Side-chain replacements in a minibinder against a Pseudomonadota acyltransferase

Target acyltransferase: MRVGAGSRILRPWCLSVGQRSQLEHNVFIKITDDKAQLAMGKYVFIGCVSEFDVASRVSIGSNVLIAPGCFITDHSHRHLAGSFIASQGCENSPVRIGDDVWLGAHSIVLTGVSIGSGAIIGANSVVTCNVMSMTIVAGSPARVVGART

Starting binder, 66 residues: SEDEEVRRMFRFMRRHPEIYFGQDREGEYRYPPSRYLIDFLIEMAEDFGDDDALEALRYYRRLVDN

Co-folded model of the target and the binder:
Amino acid sequence: MRVGAGSRILRPWCLSVGQRSQLEHNVFIKITDDKAQLAMGKYVFIGCVSEFDVASRVSIGSNVLIAPGCFITDHSHRHLAGSFIASQGCENSPVRIGDDVWLGAHSIVLTGVSIGSGAIIGANSVVTCNVMSMTIVAGSPARVVGART
Amino acid sequence: SEDEEVRRMFRFMRRHPEIYFGQDREGEYRYPPSRYLIDFLIEMAEDFGDDDALEALRYYRRLVDN
Repeated sequence: MRVGAGSRILRPWCLSVGQRSQLEHNVFIKITDDKAQLAMGKYVFIGCVSEFDVASRVSIGSNVLIAPGCFITDHSHRHLAGSFIASQGCENSPVRIGDDVWLGAHSIVLTGVSIGSGAIIGANSVVTCNVMSMTIVAGSPARVVGART
Repeated sequence: SEDEEVRRMFRFMRRHPEIYFGQDREGEYRYPPSRYLIDFLIEMAEDFGDDDALEALRYYRRLVDN
């Protein structure tokens, strides 16, 4: 796998990558638990300054293009009434991205999201809910704006 | 099949370059296109033998070189 200058991978033994996949420069793959996994298929391109924050599982299919400055996370801090957020544990839910997905620049994918194959995520989107295959979503929060054919 | 999926991706890319390369429909750049992304896609198009995709991608590669 080609890895651009300044890119960092914490716990690289928890990363699997298919053939011809590539990280641009200054990509940060932060795997924070020895039992966590990040899996990528073939022909995955990760644009510069994108970050993965993985505490459980993130899976990415093949032919996936991630533009610069994206953030993907499979966990969030819990927030219960009457408690400080920092004193609570994190919730972990797997993130799944199918095949043939475009994730536009500066987009955010949150814990537990599944993005179906063929989906297009517009730039500057915040994906908080599942995205159906072959749909185009955009916005913060992301909403369906079209279909791909 | 994987071949059909990749050809579909490249066909969509040729119809909607603004999504991938930051150009609007009038050809003005909204964001600088990444030469690394274009080179990645060229290698992919070569691997799948997609000559139409190669022609389009090489055009965009020349724009970035300027």

The site is a hydrophobic patch on the target's strands, including F45, L65 and W102, bordered by loops carrying Y43, acidic D99 and D100, and basic R2, R20 and R148. The binder meets it mainly with helices 1 to 3. The structures here are models, so every effect on binding is a prediction.

Replacements are always in the binder. Each mutant is built on and compared with the working design, the best so far.

1. Problem: What does Y29F/L37F, in a loop and helix 3, do to the starting binder? Solution: Predicted affinity rises, and this becomes the working design. Binder F37 keeps leucine's contacts with target F45 and W102 and also reaches L65, while position 29 has no lasting contact either way. The ring plausibly fills the patch better, although the replacements are not tested separately.

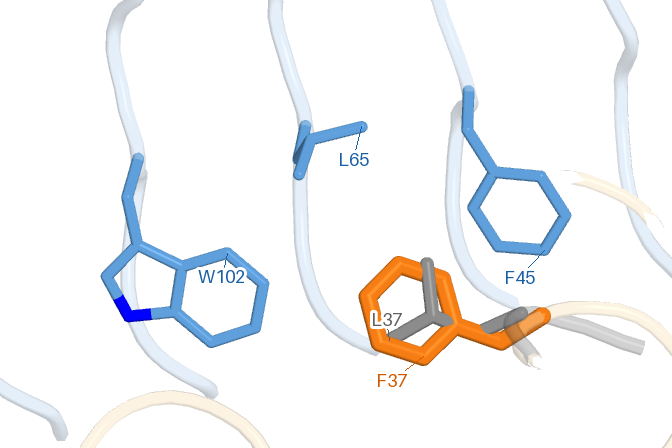
L37F beside target F45, L65 and W102, with the old side chain gray, the new one orange and the target's residues blue. The close-ups each come from a single predicted structure, whose polar contacts are dashed; only those that persist from model to model count as bonds in the text.

2. Problem: How does F37L/F48L, with two leucines in helix 3, fare? Solution: Computed binding goes down sharply. Binder L37 no longer reaches target L65, and L48 loses phenylalanine's hold on target Y43. Binder I19, Y20 and D47 shed contacts too. Leucine is hydrophobic, but it may be too small at one or both positions.

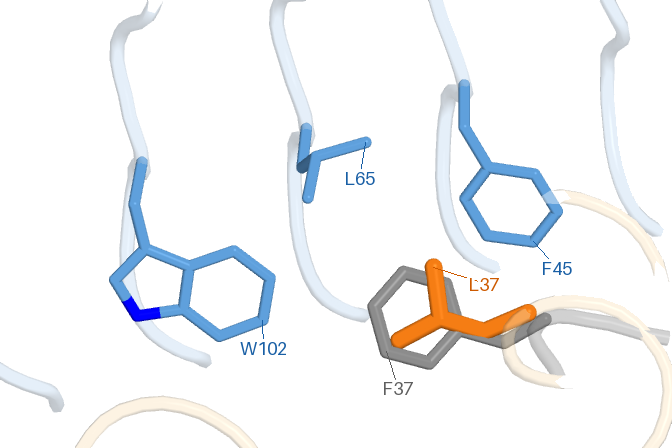
F37L with target F45, L65 and W102.

3. Problem: What follows from F12I/Y20F/M44Y, spread over three helices? Solution: The mutant scores far below the working design and cannot be placed reliably on the target. Binder F12 originally lies against target I120 and R148, Y20 against L65 and W102, and M44 against Y43 and N63. With all three altered, the cause stays open.

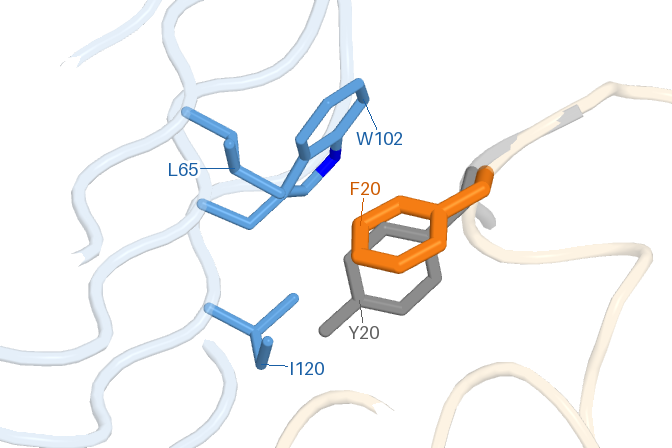
Y20F overlaid on the working design's pose, with target L65, W102 and I120.

4. Problem: What happens when R30V/M44R removes a loop arginine and adds one to helix 3? Solution: Predicted affinity falls. Binder R44 still rests against target Y43 and hydrogen-bonds to N63, but binder F48 loses its contact with that tyrosine. Position 30 stays clear of the target. The new hydrogen bond may not repay the lost packing.

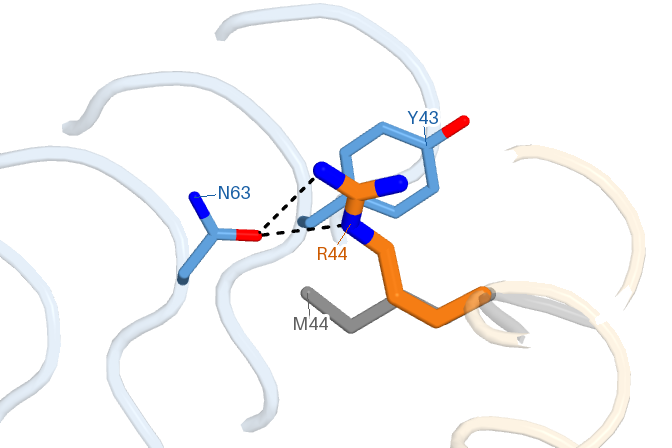
M44R with target Y43 and N63.

5. Problem: How does helix 3 respond to F37L/E43D/M44L? Solution: There is a large fall in predicted affinity. Binder L37 gives up target L65, the shorter D43 only grazes glutamate's salt-bridge partners, target R2 and R20, and L44 keeps target Y43 but not N63. Each side chain reaches less far, which could explain the combined loss.

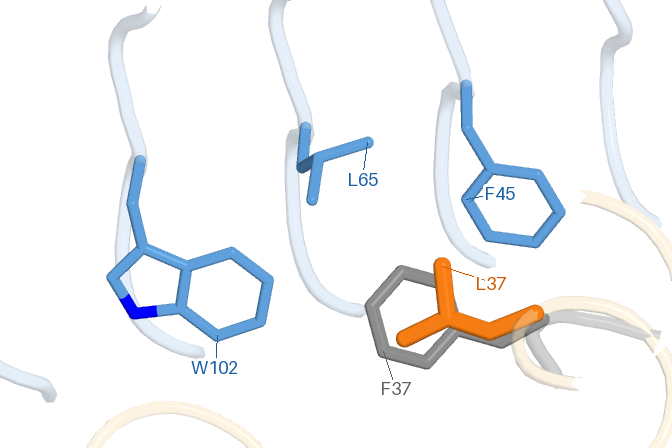
F37L shown against target F45, L65 and W102.

6. Problem: Where does E5D/I19A/Y36R leave the design? Solution: It scores far below the working design. Binder A19 offers target W102 a backbone hydrogen bond in place of isoleucine's packing, and D5 hardly meets target D100. Binder R36 trades target H25 for F45 and brings its positive charge near target R2. Repulsion and lost hydrophobic surface may outweigh new contacts from binder Y31.

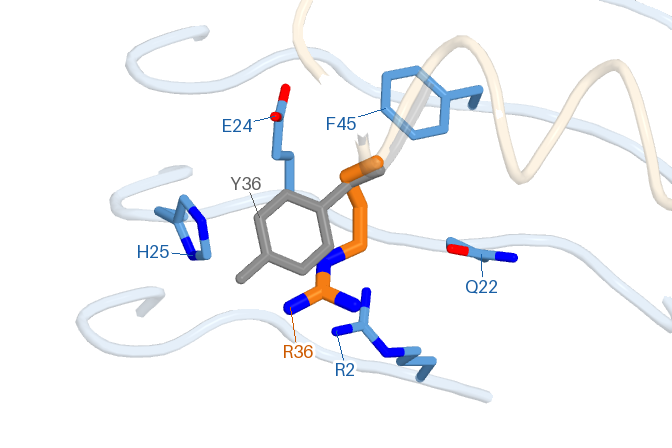
Y36R among target R2, Q22, E24, H25 and F45.

7. Problem: What comes of asparagine in helix 1 and a loop, R8N/S34N? Solution: Computed binding goes down steeply, and the model finds no dependable arrangement. In the working design, binder R8 forms a salt bridge with target D100, and S34 hydrogen-bonds to target E24. Asparagine lacks arginine's charge and length and is bulkier than serine, so either replacement could matter.

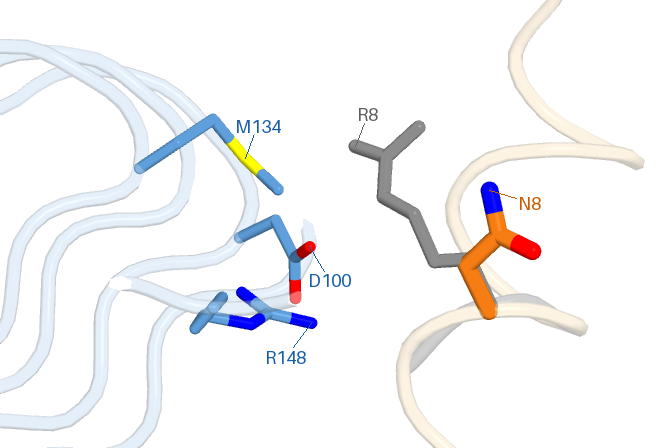
R8N near target D100, M134 and R148.

8. Problem: What is the effect of exchanging two glutamates, E5M/E43K? Solution: Predicted affinity is about unchanged, and the working design stays. Binder M5 lies against target D99 and D100 without glutamate's like charge. K43 forfeits the salt bridges to target R2 and R20 and puts a positive charge near the latter. A gain may cancel a loss, or neither position may matter much.

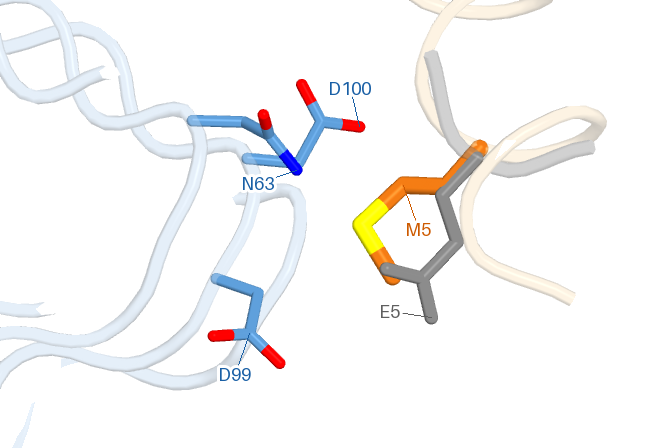
E5M with target N63, D99 and D100.

9. Problem: How does R8K/F37M/D47N, in helices 1 and 3, compare? Solution: The mutant scores far lower. Binder K8 loses the salt bridge to target D100, and N47 loses the one to target R20 while still engaging Y43. Binder M37 touches target A67 instead of W102, and the whole binder shifts. Even similar side chains apparently miss the reach, charge or shape needed here.

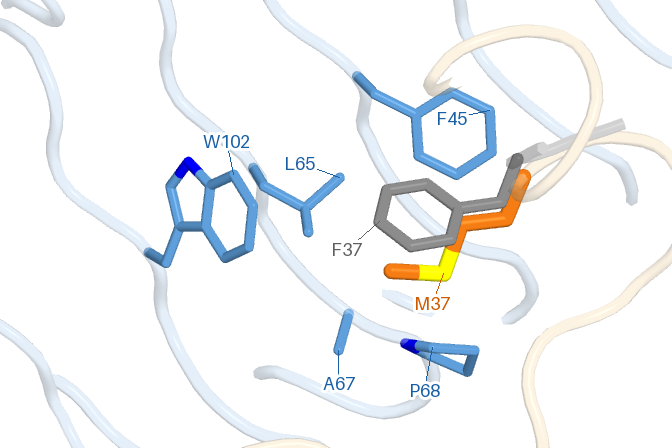
F37M with target F45, L65, A67, P68 and W102.

10. Problem: What do the larger side chains of E5R/Y20W/F40Y bring? Solution: Predicted affinity falls heavily, with the binder's placement left uncertain. Binder F40 normally nestles among target Q22, Y43, V44, F45 and L65, where a hydroxyl might not fit. Tryptophan could also crowd target L65 and W102, and arginine reverses the charge near target D99. No single cause is isolated.

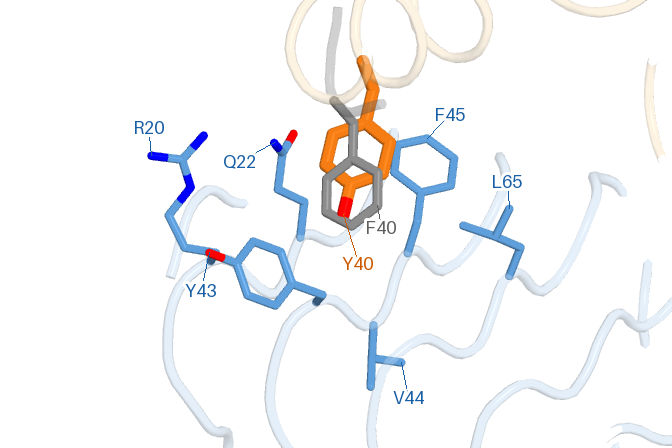
F40Y amid target R20, Q22, Y43, V44, F45 and L65.

11. Problem: What about R8D/F40H/D47E, in helices 1 and 3? Solution: Computed binding goes far down, and no trustworthy complex emerges. On the earlier geometry, binder D8 would face the like charge of target D100, H40 would put a polar ring into a largely hydrophobic site, and E47 would lengthen the acid serving target R20 and Y43. Any could contribute.

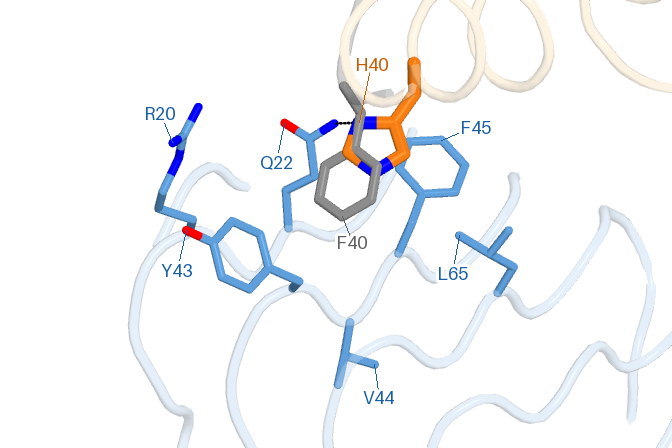
F40H amid target R20, Q22, Y43, V44, F45 and L65.

12. Problem: What does E2N/F37E, taking an acid from helix 1 and adding one to helix 3, do? Solution: Predicted affinity falls a long way. Binder N2 loses the salt bridge to target K42, while E37 retains target F45 but neither L65 nor W102. The binder settles into a different position. A carboxylate is probably a poor match for this nonpolar surface.

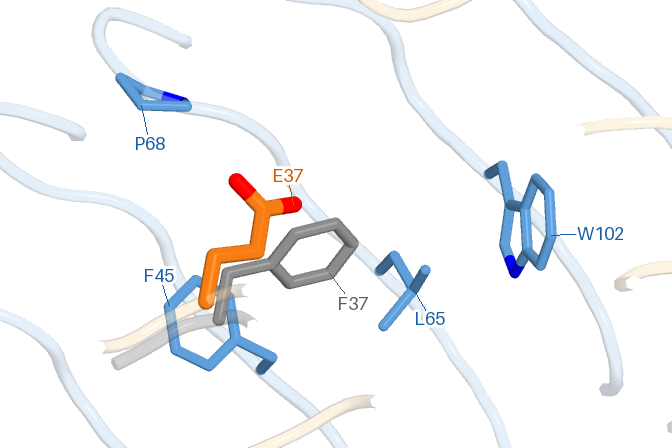
F37E with target F45, L65, P68 and W102.

13. Problem: How does E5T/E26D/A56M, in helix 1, a loop and helix 4, fare? Solution: It scores above the working design and replaces it. Binder T5 rests against target D100, with no like charge beside D99, and binder R8 gains contact with target M134 and a backbone hydrogen bond to R148. Positions 26 and 56 make no lasting contact. Charge relief is one possible explanation, but the three replacements arrive together.

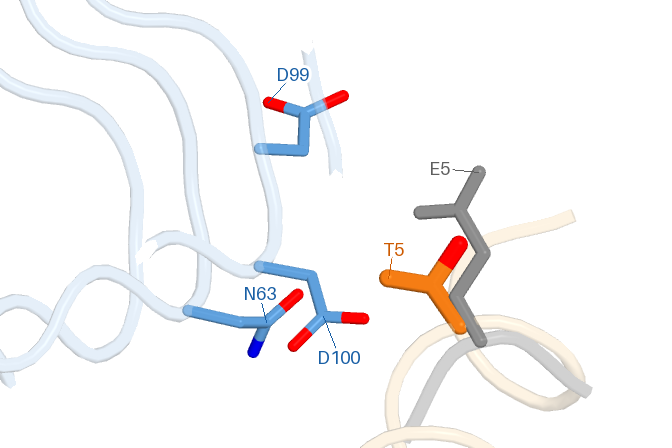
E5T with target N63, D99 and D100.

14. Problem: What follows from R8Y/F12E, one turn apart in helix 1? Solution: Computed binding goes down markedly. Binder Y8 lies against target M134 and R148 and hydrogen-bonds to the T149 backbone, but the salt bridge to D100 is gone. Binder E12 leaves target I120 and only brushes R148. An acid near that arginine seems a poor substitute for a ring against it.

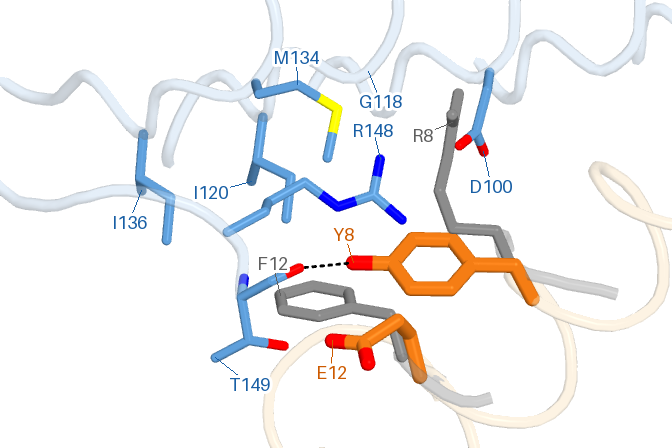
R8Y/F12E with target D100, G118, I120, M134, I136, R148 and T149.

15. Problem: How do the helix 3 neighbors F40Y/L41M compare? Solution: The mutant scores far below the working design, and its docking is unresolved. Both original side chains touch target L65. Tyrosine at binder position 40 again accompanies an uncertain complex, suggesting that the hydroxyl is hard to accommodate, though M41 may share the responsibility.

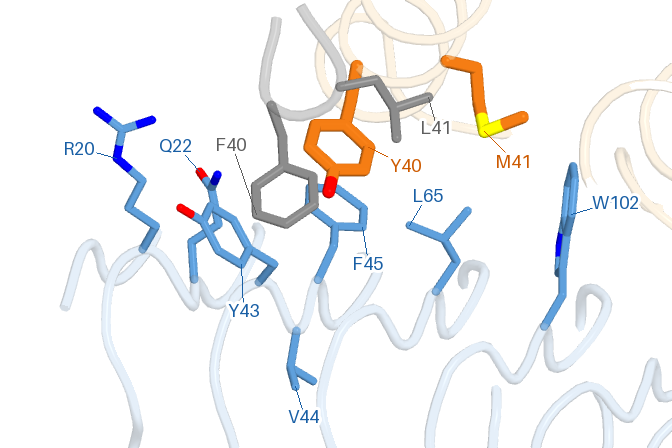
F40Y/L41M with target R20, Q22, Y43, V44, F45, L65 and W102.

16. Problem: What is the result of M9L/E43K/M44I, in helices 1 and 3? Solution: Predicted affinity falls steeply, leaving no credible binding geometry. Binder M9 and M44 originally lie against target D100 and Y43, respectively. Since mutant 8 tolerates E43K alongside E5M, suspicion leans toward replacing these flexible methionines with branched side chains.

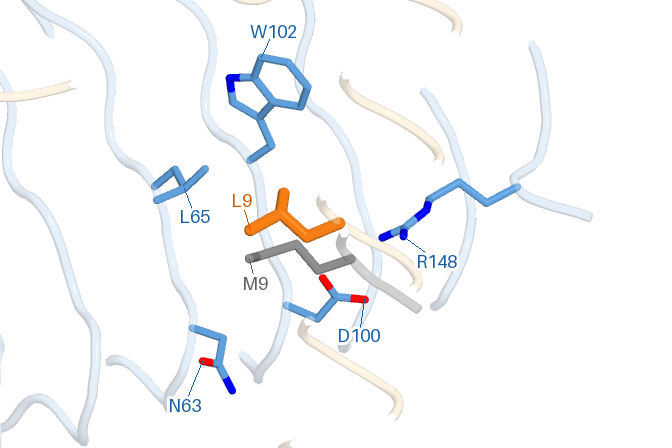
M9L near target N63, L65, D100, W102 and R148.

17. Problem: What happens with D3E/Y20F, which lengthens an acid in helix 1 and removes a hydroxyl in helix 2? Solution: Computed binding goes down a great deal. Binder F20 keeps target L65 but loses W102, as does binder F37, while position 3 has no stable contact either way. The hydroxyl may help position the rings around that tryptophan, although an indirect effect of D3E remains possible.

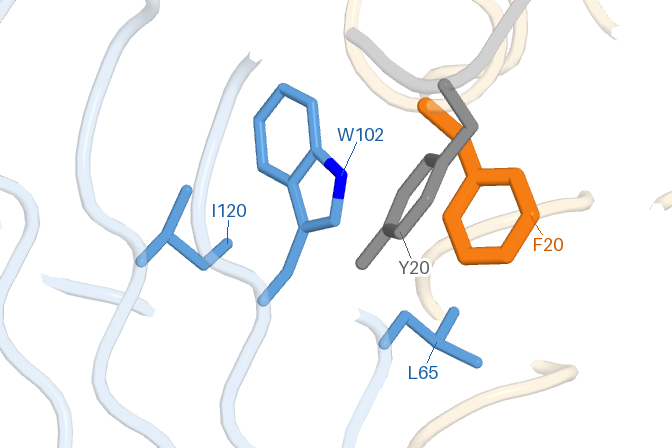
Y20F with target L65, W102 and I120.

18. Problem: What does restoring two glutamates, T5E/D26E, do? Solution: The mutant scores about level with the working design, which is kept. Binder E5 again sits near the like charge of target D99, and binder R8 loses its added contacts with target M134 and R148. Position 26 remains off the interface. This weakens the charge-relief explanation for mutant 13 and points toward A56M, whose effect the contacts do not explain.

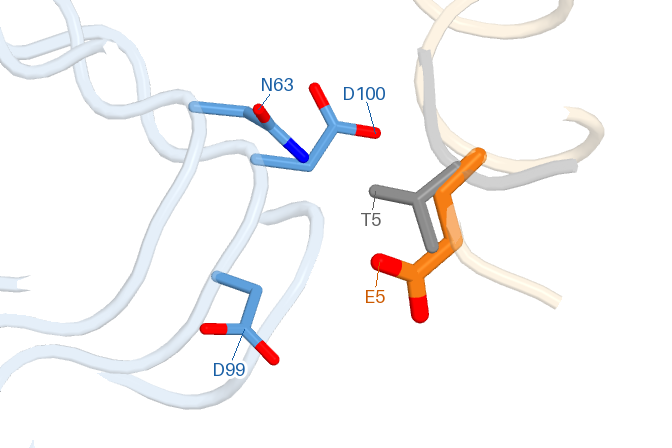
T5E with target N63, D99 and D100.

The best design is mutant 13, carrying E5T/E26D/Y29F/L37F/A56M. Its predicted affinity is far above that of the start, and its interface is modeled with confidence.

Final binder: SEDETVRRMFRFMRRHPEIYFGQDRDGEFRYPPSRYFIDFLIEMAEDFGDDDALEMLRYYRRLVDN

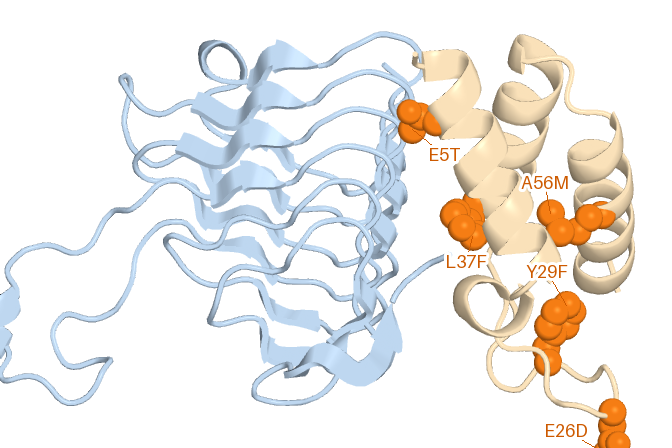
The final complex, with the target pale blue, the binder pale orange and side chains that differ from the start as orange spheres.

The predictions favor an aromatic center: binder F37 and F40 over target F45 and L65, with F37, Y20 and I19 meeting target W102. On the flanks they favor binder F12 against target I120 and R148, F48 against target Y43, and flexible methionines at 9 and 44. Among charges, they favor keeping binder R8 for target D100 and D47 for target R20 and Y43. Binder position 5 accepts threonine or glutamate, the salt bridges from E43 appear less essential, and M56 seems worth keeping.

They disfavor smaller or charged side chains at binder position 37, polar rings at 40, an acid at 12, and removal of the Y20 hydroxyl or the R8 salt bridge. Because every mutant combines replacements, each of these preferences remains an inference.